Designing a minibinder against cysteine dioxygenase

The target is cysteine dioxygenase from Chromobacterium.

Target sequence: METLRLFEQSRHPSGLIYWLSCMARLNQKLGLEQIRTFLENAPLNQEELLPYWKFSGSHYHRNLIYGNEHFELLLFCWHRQQSSSIHKHHGSHCGVMVIQGTASEERFTATAHGQLISTETRDFKAGSILLNQARDIHKMSNQQPEDLVTLHLYSPPMRRMDCYNLERETPHYAPQRIQPSMAH

Starting binder: MDLEFVSKKEFPFKDGKLTVYTFREEEVDDDGRRYLRYAKFYVYRDKDGPVIIQAKEKKVYLN

Here is the predicted structure of the unmutated complex.
């Protein structure tokens, strides 16, 4: 198993905590380019993510790592065949790094009549980074037999996203769920 | 991205462990005053429960 490591600091006992401290010190929302740079230089190893490495049998699982008023970091865990809705992000920039496995991303364009047309499907291996602006319409899934684990950085924090239903062709609101330990 | 690591301290807490990471950096405010910014990250983990990470900052001005 390959260890994903982008940056080393000789005197830091936890790459994750150091990385969070670097993002938090900015005390502001992150732009998409900043998100890309933080993900590209994340000084993480897989052992630090294990406390968040939790799956659900019925649906991909969102595991909150850290959130403040400006950003949130989550680990998503996907068994084979698990998929997100077709969605776009409601006012938030989103960066996703593939930690383990292969992520499939399908992109869509809306027609003038509100139909969604699939325009592209791509696979992303461990180490890949996907960036999405608020208006990008996509679906992520695990189309491979091995488990998929992805790291998600949202700024501002993702309170909800616009979900699309192919039968309705009009987006509807779907609240994001977070772990109960972060409630209020 | 070059914060100085100050300390990592671990404490028994409830049914788990509290770890406190401290970082610091010298900065200059808008008025040109120098200060040390301390960032503390409080990481709590009970035996099989969720990991909770909270952060606090404080400034200590240098004369």
């Amino acid at each position: 198993m390959e260890t994903l490591r982008l940056f080393e600091q000789s005197r830091h006992p936890s790459g994750l905590i150091y990385w969070l401290s670097c993002m938090a010190r900015l005390n502001q929302k992150l732009g998409l380019e900043q998100i890309r740079t933080f993900l590209e230089n994340a000084p993480l190893n897989q052992e630090e993510l294990l406390p968040y490495w939790k799956f659900s049998g019925s649906h991909y699982h969102r595991n909150l790592i850290y959130g403040n008023e400006h950003f949130e970091l989550l680990l998503f865990c996907w068994h084979r065949q698990q998929s997100s809705s077709i969605h776009k992000h409601h006012g938030s920039h989103c960066g996703v790094m593939v930690i383990q496995g292969t992520a499939s991303e399908e992109r869509f364009t809306a027609t003038a009549h509100g139909q969604l047309i699939s325009t592209e499907t791509r696979d992303f291996k461990a180490g890949s980074i996907l960036l999405n602006q608020a208006r990008d319409i996509h679906k992520m899934s695990n189309q491979q037999p091995e488990d998929l684990v992805t790291l998600h950085l949202y700024s501002p924090p993702m309170r909800r996203m616009d979900c699309y239903n192919l039968e309705r062709e009009t987006p509807h609101y779907a609240p994001q769920r977070i772990q109960p330990s972060m409630a209020h | 991205m070059d914060l100085e690591f100050v300390s990592k301290k671990e404490f028994p807490f409830k049914d788990g462990k509290l770890t406190v990471y401290t970082f610091r950096e010298e900065e200059v405010d808008d008025d040109g005053r120098r200060y040390l910014r301390y960032a503390k990250f409080y990481v709590y983990r009970d035996k099989d429960g969720p990991v909770i990470i909270q952060a606090k900052e404080k400034k200590v001005y240098l004369n």

All structures and outcomes here are computed from models of the binding interface, and none is measured.

1. What does M1N do to a binder loop residue that touches target Cys22 and Phe38 and makes a backbone hydrogen bond to target Tyr18? Prediction: The mutant ranks far worse than the starting binder. It has no reliable placement on the target, so its contacts cannot be read. A short, polar asparagine is probably a poor substitute for methionine against these nonpolar side chains.

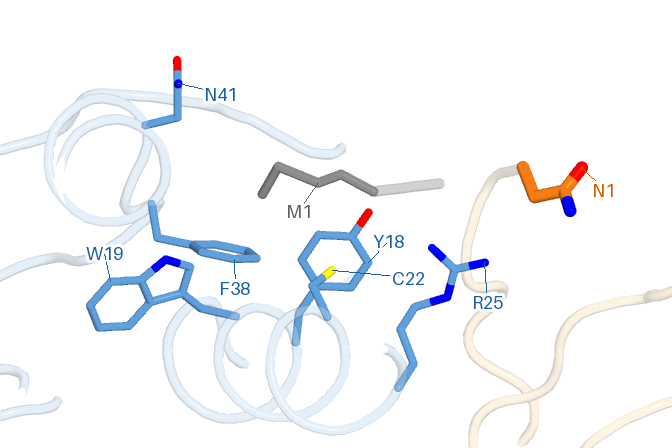
M1N near target Tyr18, Cys22 and Phe38, with the old side chain gray, the new one orange and target residues blue. Throughout, dashed lines are the polar contacts of just the one model drawn; only those that persist from model to model count as bonds in the text.

2. Binder Asp2 also makes a backbone hydrogen bond to target Tyr18. How does D2Y fare? Prediction: It ranks about the same, and the starting binder stays. Tyr2 only grazes target Tyr18, which suggests that the added ring finds little useful surface here.

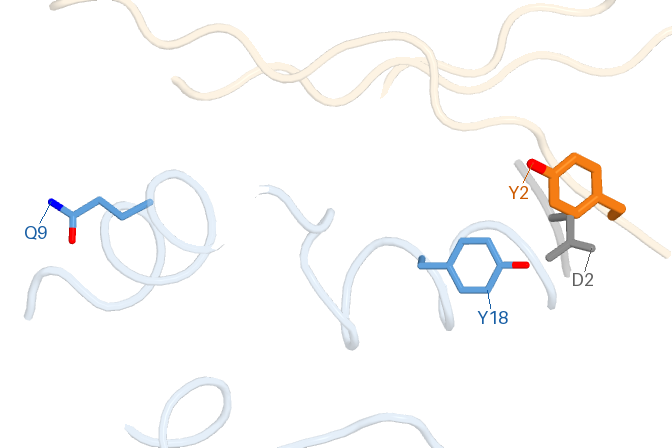
D2Y beside target Gln9 and Tyr18.

3. In the binder's first strand, Phe5 rests against target Pro13. What happens with F5L? Prediction: The design ranks far worse, and where it sits becomes uncertain. Aromatic rings often stack well on proline, and leucine, though hydrophobic, may lack the flat face this contact needs.

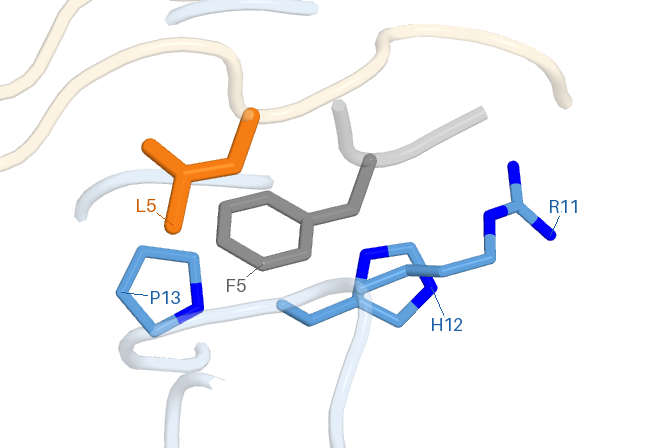
F5L beside target Arg11, His12 and Pro13.

4. In the binder's third strand, Arg37 lies near the like charge of target Arg25, and Val43 touches target Ile17. What comes of R37Q+V43W? Prediction: The pair ranks worse, with no dependable bound arrangement. Glutamine should remove a repulsion, while tryptophan may be too bulky for valine's place, but the effects of the two changes cannot be separated.

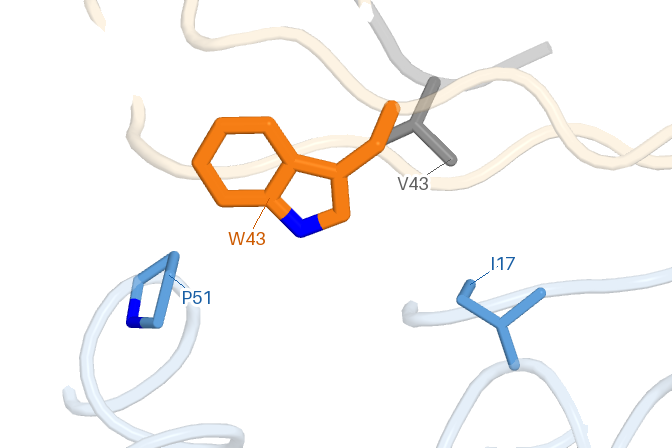
V43W near target Ile17 and Pro51.

5. Glu25 and Glu27, in the binder's second strand, both form salt bridges with target Arg25. How does E25D+E27R compare? Prediction: This mutant ranks far better and becomes the best design so far. The binder shifts, with Asp25 keeping a salt bridge and Arg27 hydrogen bonding to the backbone of target Arg25 despite their like charges. Binder Phe23 gains contact with target Pro13, while binder Met1 leaves target Cys22. The backbone bond and adjusted seating may outweigh the repulsion, though this pair alone cannot show which change is responsible.

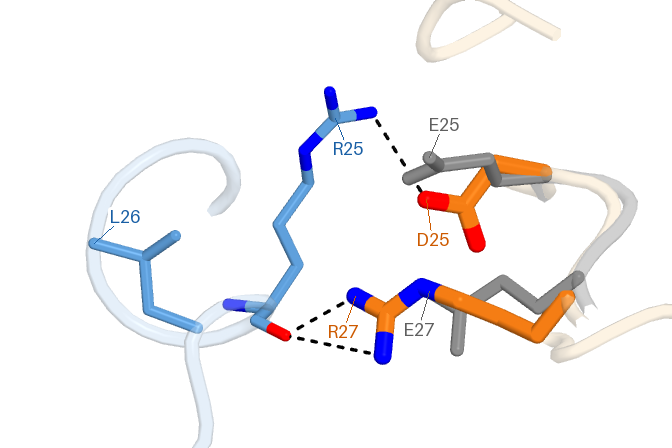
E25D+E27R beside target Arg25 and Leu26.

6. Binder Phe5 now lies along target Arg11, His12 and Pro13. What is the effect of F5I? Prediction: Isoleucine ranks far worse than phenylalanine and leaves the binder's position unresolved. Together with the leucine result, this suggests that the target loop favors a broad aromatic ring over a branched aliphatic side chain.

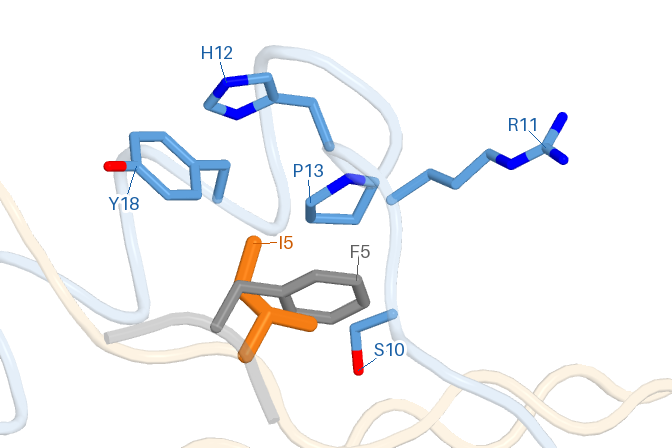
F5I with target Arg11, His12, Pro13 and Tyr18.

7. What follows from F23N, given that binder Phe23 reaches from the second strand to target Pro13, Ile17, Tyr18 and Ser21? Prediction: The result ranks far worse, and no trustworthy complex emerges. Asparagine is smaller and polar, so it probably cannot cover the largely nonpolar patch where the target's loop meets its helix.

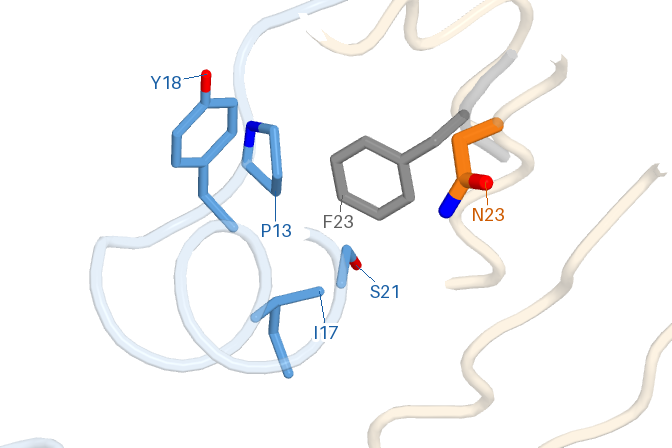
F23N among target Pro13, Ile17, Tyr18 and Ser21.

8. Ala55, in the binder's fourth strand, touches target Tyr66. Where does A55Y stand? Prediction: It ranks far worse than the best design so far and cannot be placed with confidence. Alanine's methyl group already reaches the target, so a tyrosine ring may simply have no room.

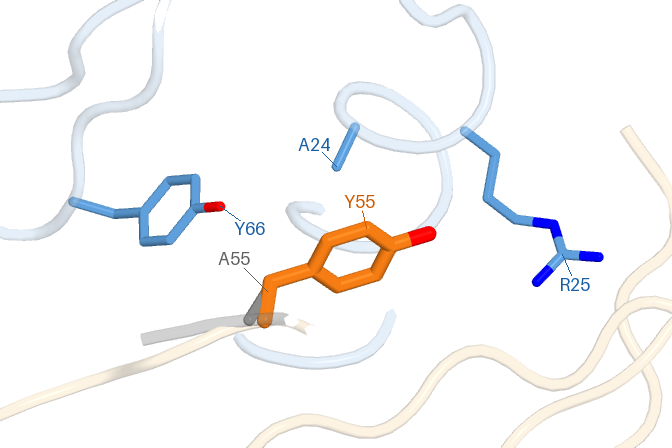
A55Y near target Ala24, Arg25 and Tyr66.

9. Binder Asp25 forms a salt bridge with target Arg25. What does D25E, a return to the starting residue, do? Prediction: Glutamate ranks better and is carried forward. The salt bridge remains, and the longer side chain may reach its partner with less strain. This design differs from the start only by E27R, so the gain in mutant 5 can now be credited to that change.

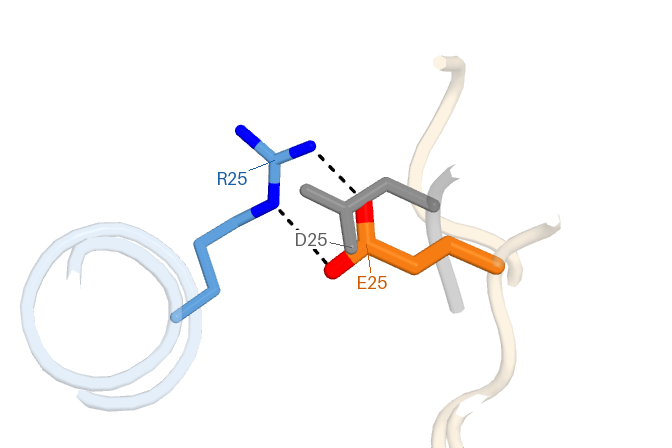
D25E beside target Arg25.

10. With Glu25 restored, binder Phe23 contacts target Ile17, Tyr18 and Ser21. How does F23N do in this setting? Prediction: Once more it ranks far worse, without a settled position on the target. The apparent need for a large nonpolar side chain here holds with either acidic residue at binder position 25.

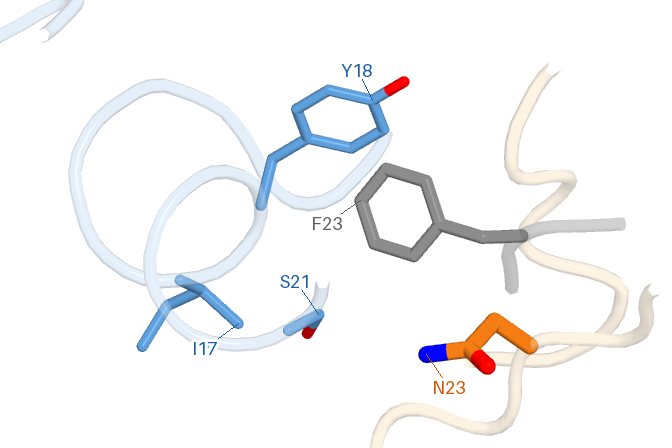
F23N against target Ile17, Tyr18 and Ser21.

11. Ile53, in the binder's fourth strand, nestles among target Ile17, Leu20 and Tyr66. What does I53Y bring? Prediction: The ranking is essentially unchanged, and isoleucine stays. Tyr53 only brushes target Tyr66, and the binder shifts. Its Pro50 takes over from its Val51 against target Pro51 and Tyr52, its Phe41 reaches target Ala24, and its Ala55 leaves target Tyr66. The new contacts may roughly offset those lost.

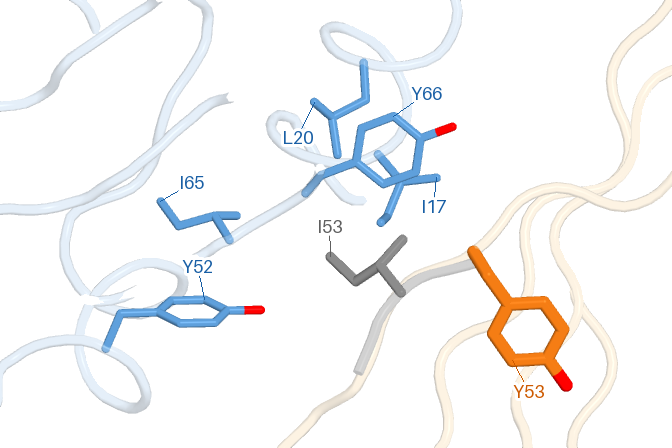
I53Y with target Ile17, Leu20, Tyr52 and Tyr66.

12. Binder Phe23 and Phe41 both touch target Ile17 and Ser21, with the first also meeting target Tyr18 and the second target Leu20 and Tyr66. What happens under F23H+F41I? Prediction: The double mutant ranks far worse. The binder docks differently, with His23 against target Gln34 and hydrogen bonded to target Thr37, and Ile41 against target Thr37 and Phe38. The two phenyl rings likely help hold the original site, though neither change can be blamed alone.

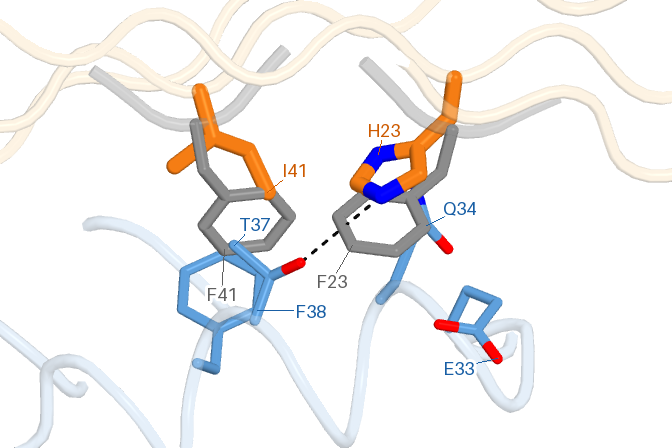
F23H+F41I with target Glu33, Gln34, Thr37 and Phe38.

13. Binder Tyr21 lies against target Pro13, Ser14 and Ile17, while binder Glu25 pairs with target Arg25. What is the result of Y21F+E25D? Prediction: Together they rank far worse. The binder shifts, Phe21 keeps target Pro13 and Ile17 but loses Ser14, and Asp25 retains the salt bridge. Mutant 9 already favors glutamate over aspartate, and the missing tyrosine hydroxyl may add to that cost.

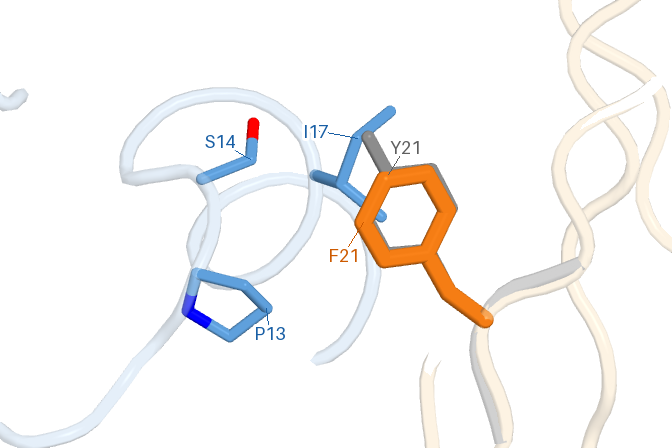
Y21F beside target Pro13, Ser14 and Ile17.

14. Gln54, in the binder's fourth strand, makes only glancing contact with target Tyr66. How does Q54P rank? Prediction: Far worse, even though Pro54 now sits against that tyrosine. As the binder shifts, its Pro50 displaces its Val51 from target Pro51 and Tyr52, its Ile52 meets target Ile17, and its Met1 loses a backbone hydrogen bond to target Arg25. Proline has a constrained backbone and no amide hydrogen, so it probably distorts the strand.

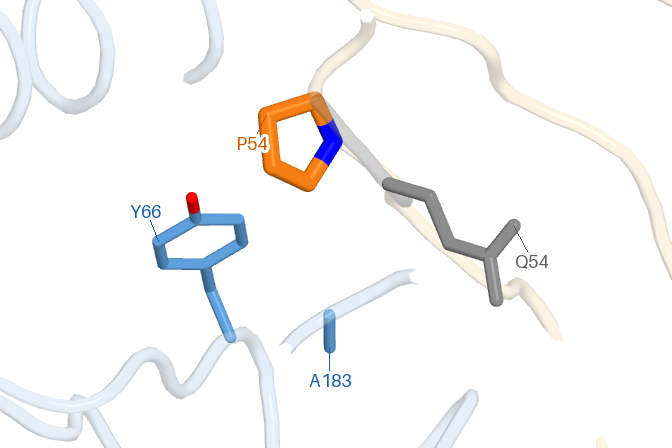
Q54P near target Tyr66 and Ala183.

15. What does Y21F do by itself, removing the hydroxyl from the binder ring that touches target Pro13, Ser14 and Ile17? Prediction: The single change ranks worse. Phe21 keeps target Ser14 and Ile17 but loses Pro13, and the backbone hydrogen bond between binder Met1 and target Arg25 disappears. In both mutants carrying it, phenylalanine covers less of the target loop, so the hydroxyl may help seat the ring.

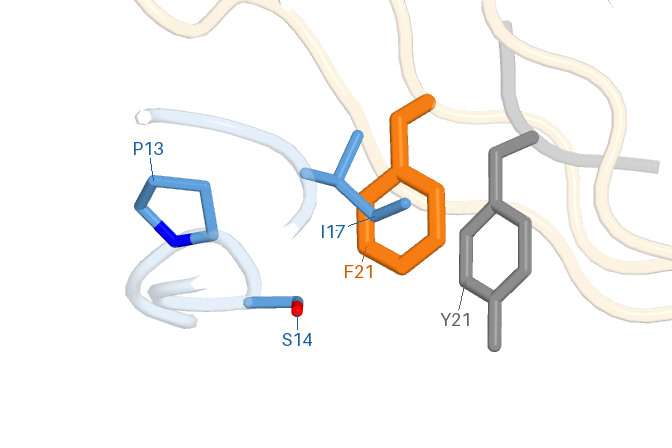
Y21F with target Pro13, Ser14 and Ile17.

16. Pro50, in the binder's fourth strand, has no consistent contact with the target in the best design so far. What comes of P50N? Prediction: The mutant ranks better and becomes the best design so far. Asn50 forms a hydrogen bond to target Lys54, which proline's side chain cannot make and which plausibly explains the gain. Binder Met1 loses its backbone bond to target Arg25 here too, so that bond appears dispensable.

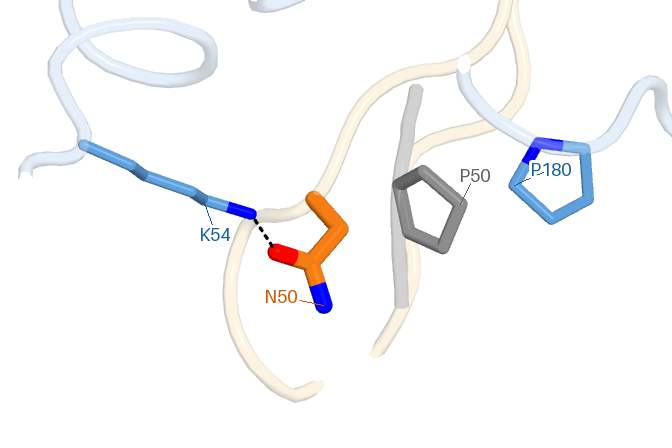
P50N near target Lys54 and Pro180.

17. Binder Ile53 still contacts target Ile17, Leu20 and Tyr66. How does I53F fare? Prediction: Phenylalanine ranks far worse and yields no convincing placement. A rigid ring may fit this hydrophobic patch poorly. Tyrosine also gives up most of these contacts in mutant 11, but there the binder, still carrying Pro50, finds another seating that seems to compensate.

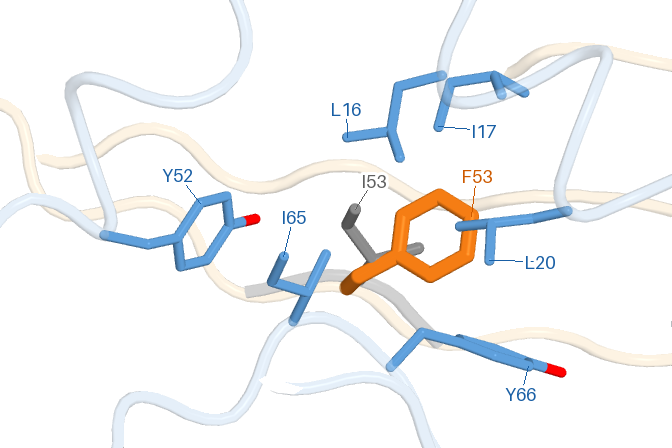
I53F with target Leu16, Ile17, Leu20 and Tyr66.

18. What about I53M, which puts a flexible, unbranched side chain where binder Ile53 meets target Ile17, Leu20 and Tyr66? Prediction: This change ranks far worse, although Met53 touches the same residues, so the local contacts do not explain it. Elsewhere, binder Leu3 gains target Tyr18, but binder Phe5 loses target His12, binder Phe23 loses target Pro13, and binder Arg27 loses its bond to the target Arg25 backbone. Isoleucine's compact shape may help keep the wider interface aligned.

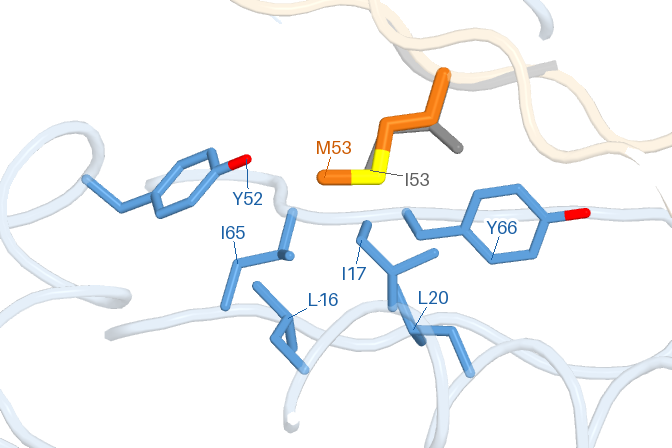
I53M with target Ile17, Leu20, Ile65 and Tyr66.

The best design overall is mutant 16, which differs from the start by E27R+P50N. It ranks far better than the starting binder, and its interface is predicted with confidence.

Final sequence: MDLEFVSKKEFPFKDGKLTVYTFREERVDDDGRRYLRYAKFYVYRDKDGNVIIQAKEKKVYLN

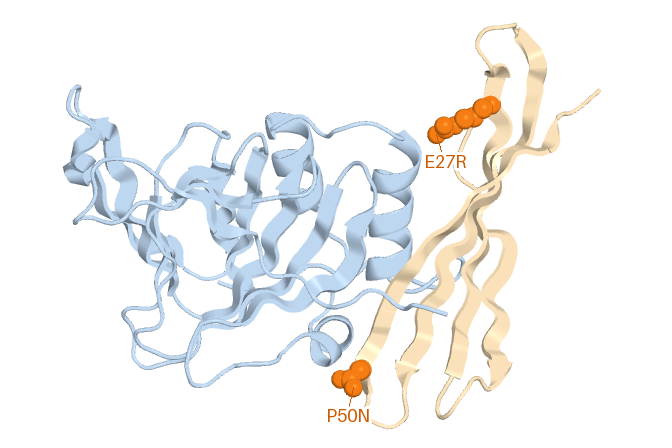
The whole final complex, with the target pale blue, the binder pale orange and the side chains changed by E27R+P50N as orange spheres.

The predictions favor a binder whose strands lay a closely fitted hydrophobic face over target Ile17, Leu20, Ser21 and Tyr66. Binder Phe23, Phe41 and Ile53 form its center, flanked by the smaller Val43 and Ala55. The results support a large nonpolar ring at position 23, isoleucine at 53 and a small residue at 55, while positions 41 and 43 are changed only in pairs. Against the target loop around Pro13, the binder does best with phenylalanine at 5 and tyrosine at 21.

Around this center, the predictions favor polar side chains of the right reach: binder Glu25 for a salt bridge with target Arg25, binder Arg27 for a hydrogen bond to that residue's backbone, and binder Asn50 for a hydrogen bond to target Lys54. In the binder, they disfavor asparagine at 1 or 23, leucine or isoleucine at 5, loss of the hydroxyl at 21, a shorter acid at 25, phenylalanine or methionine at 53, proline at 54 and a bulky ring at 55.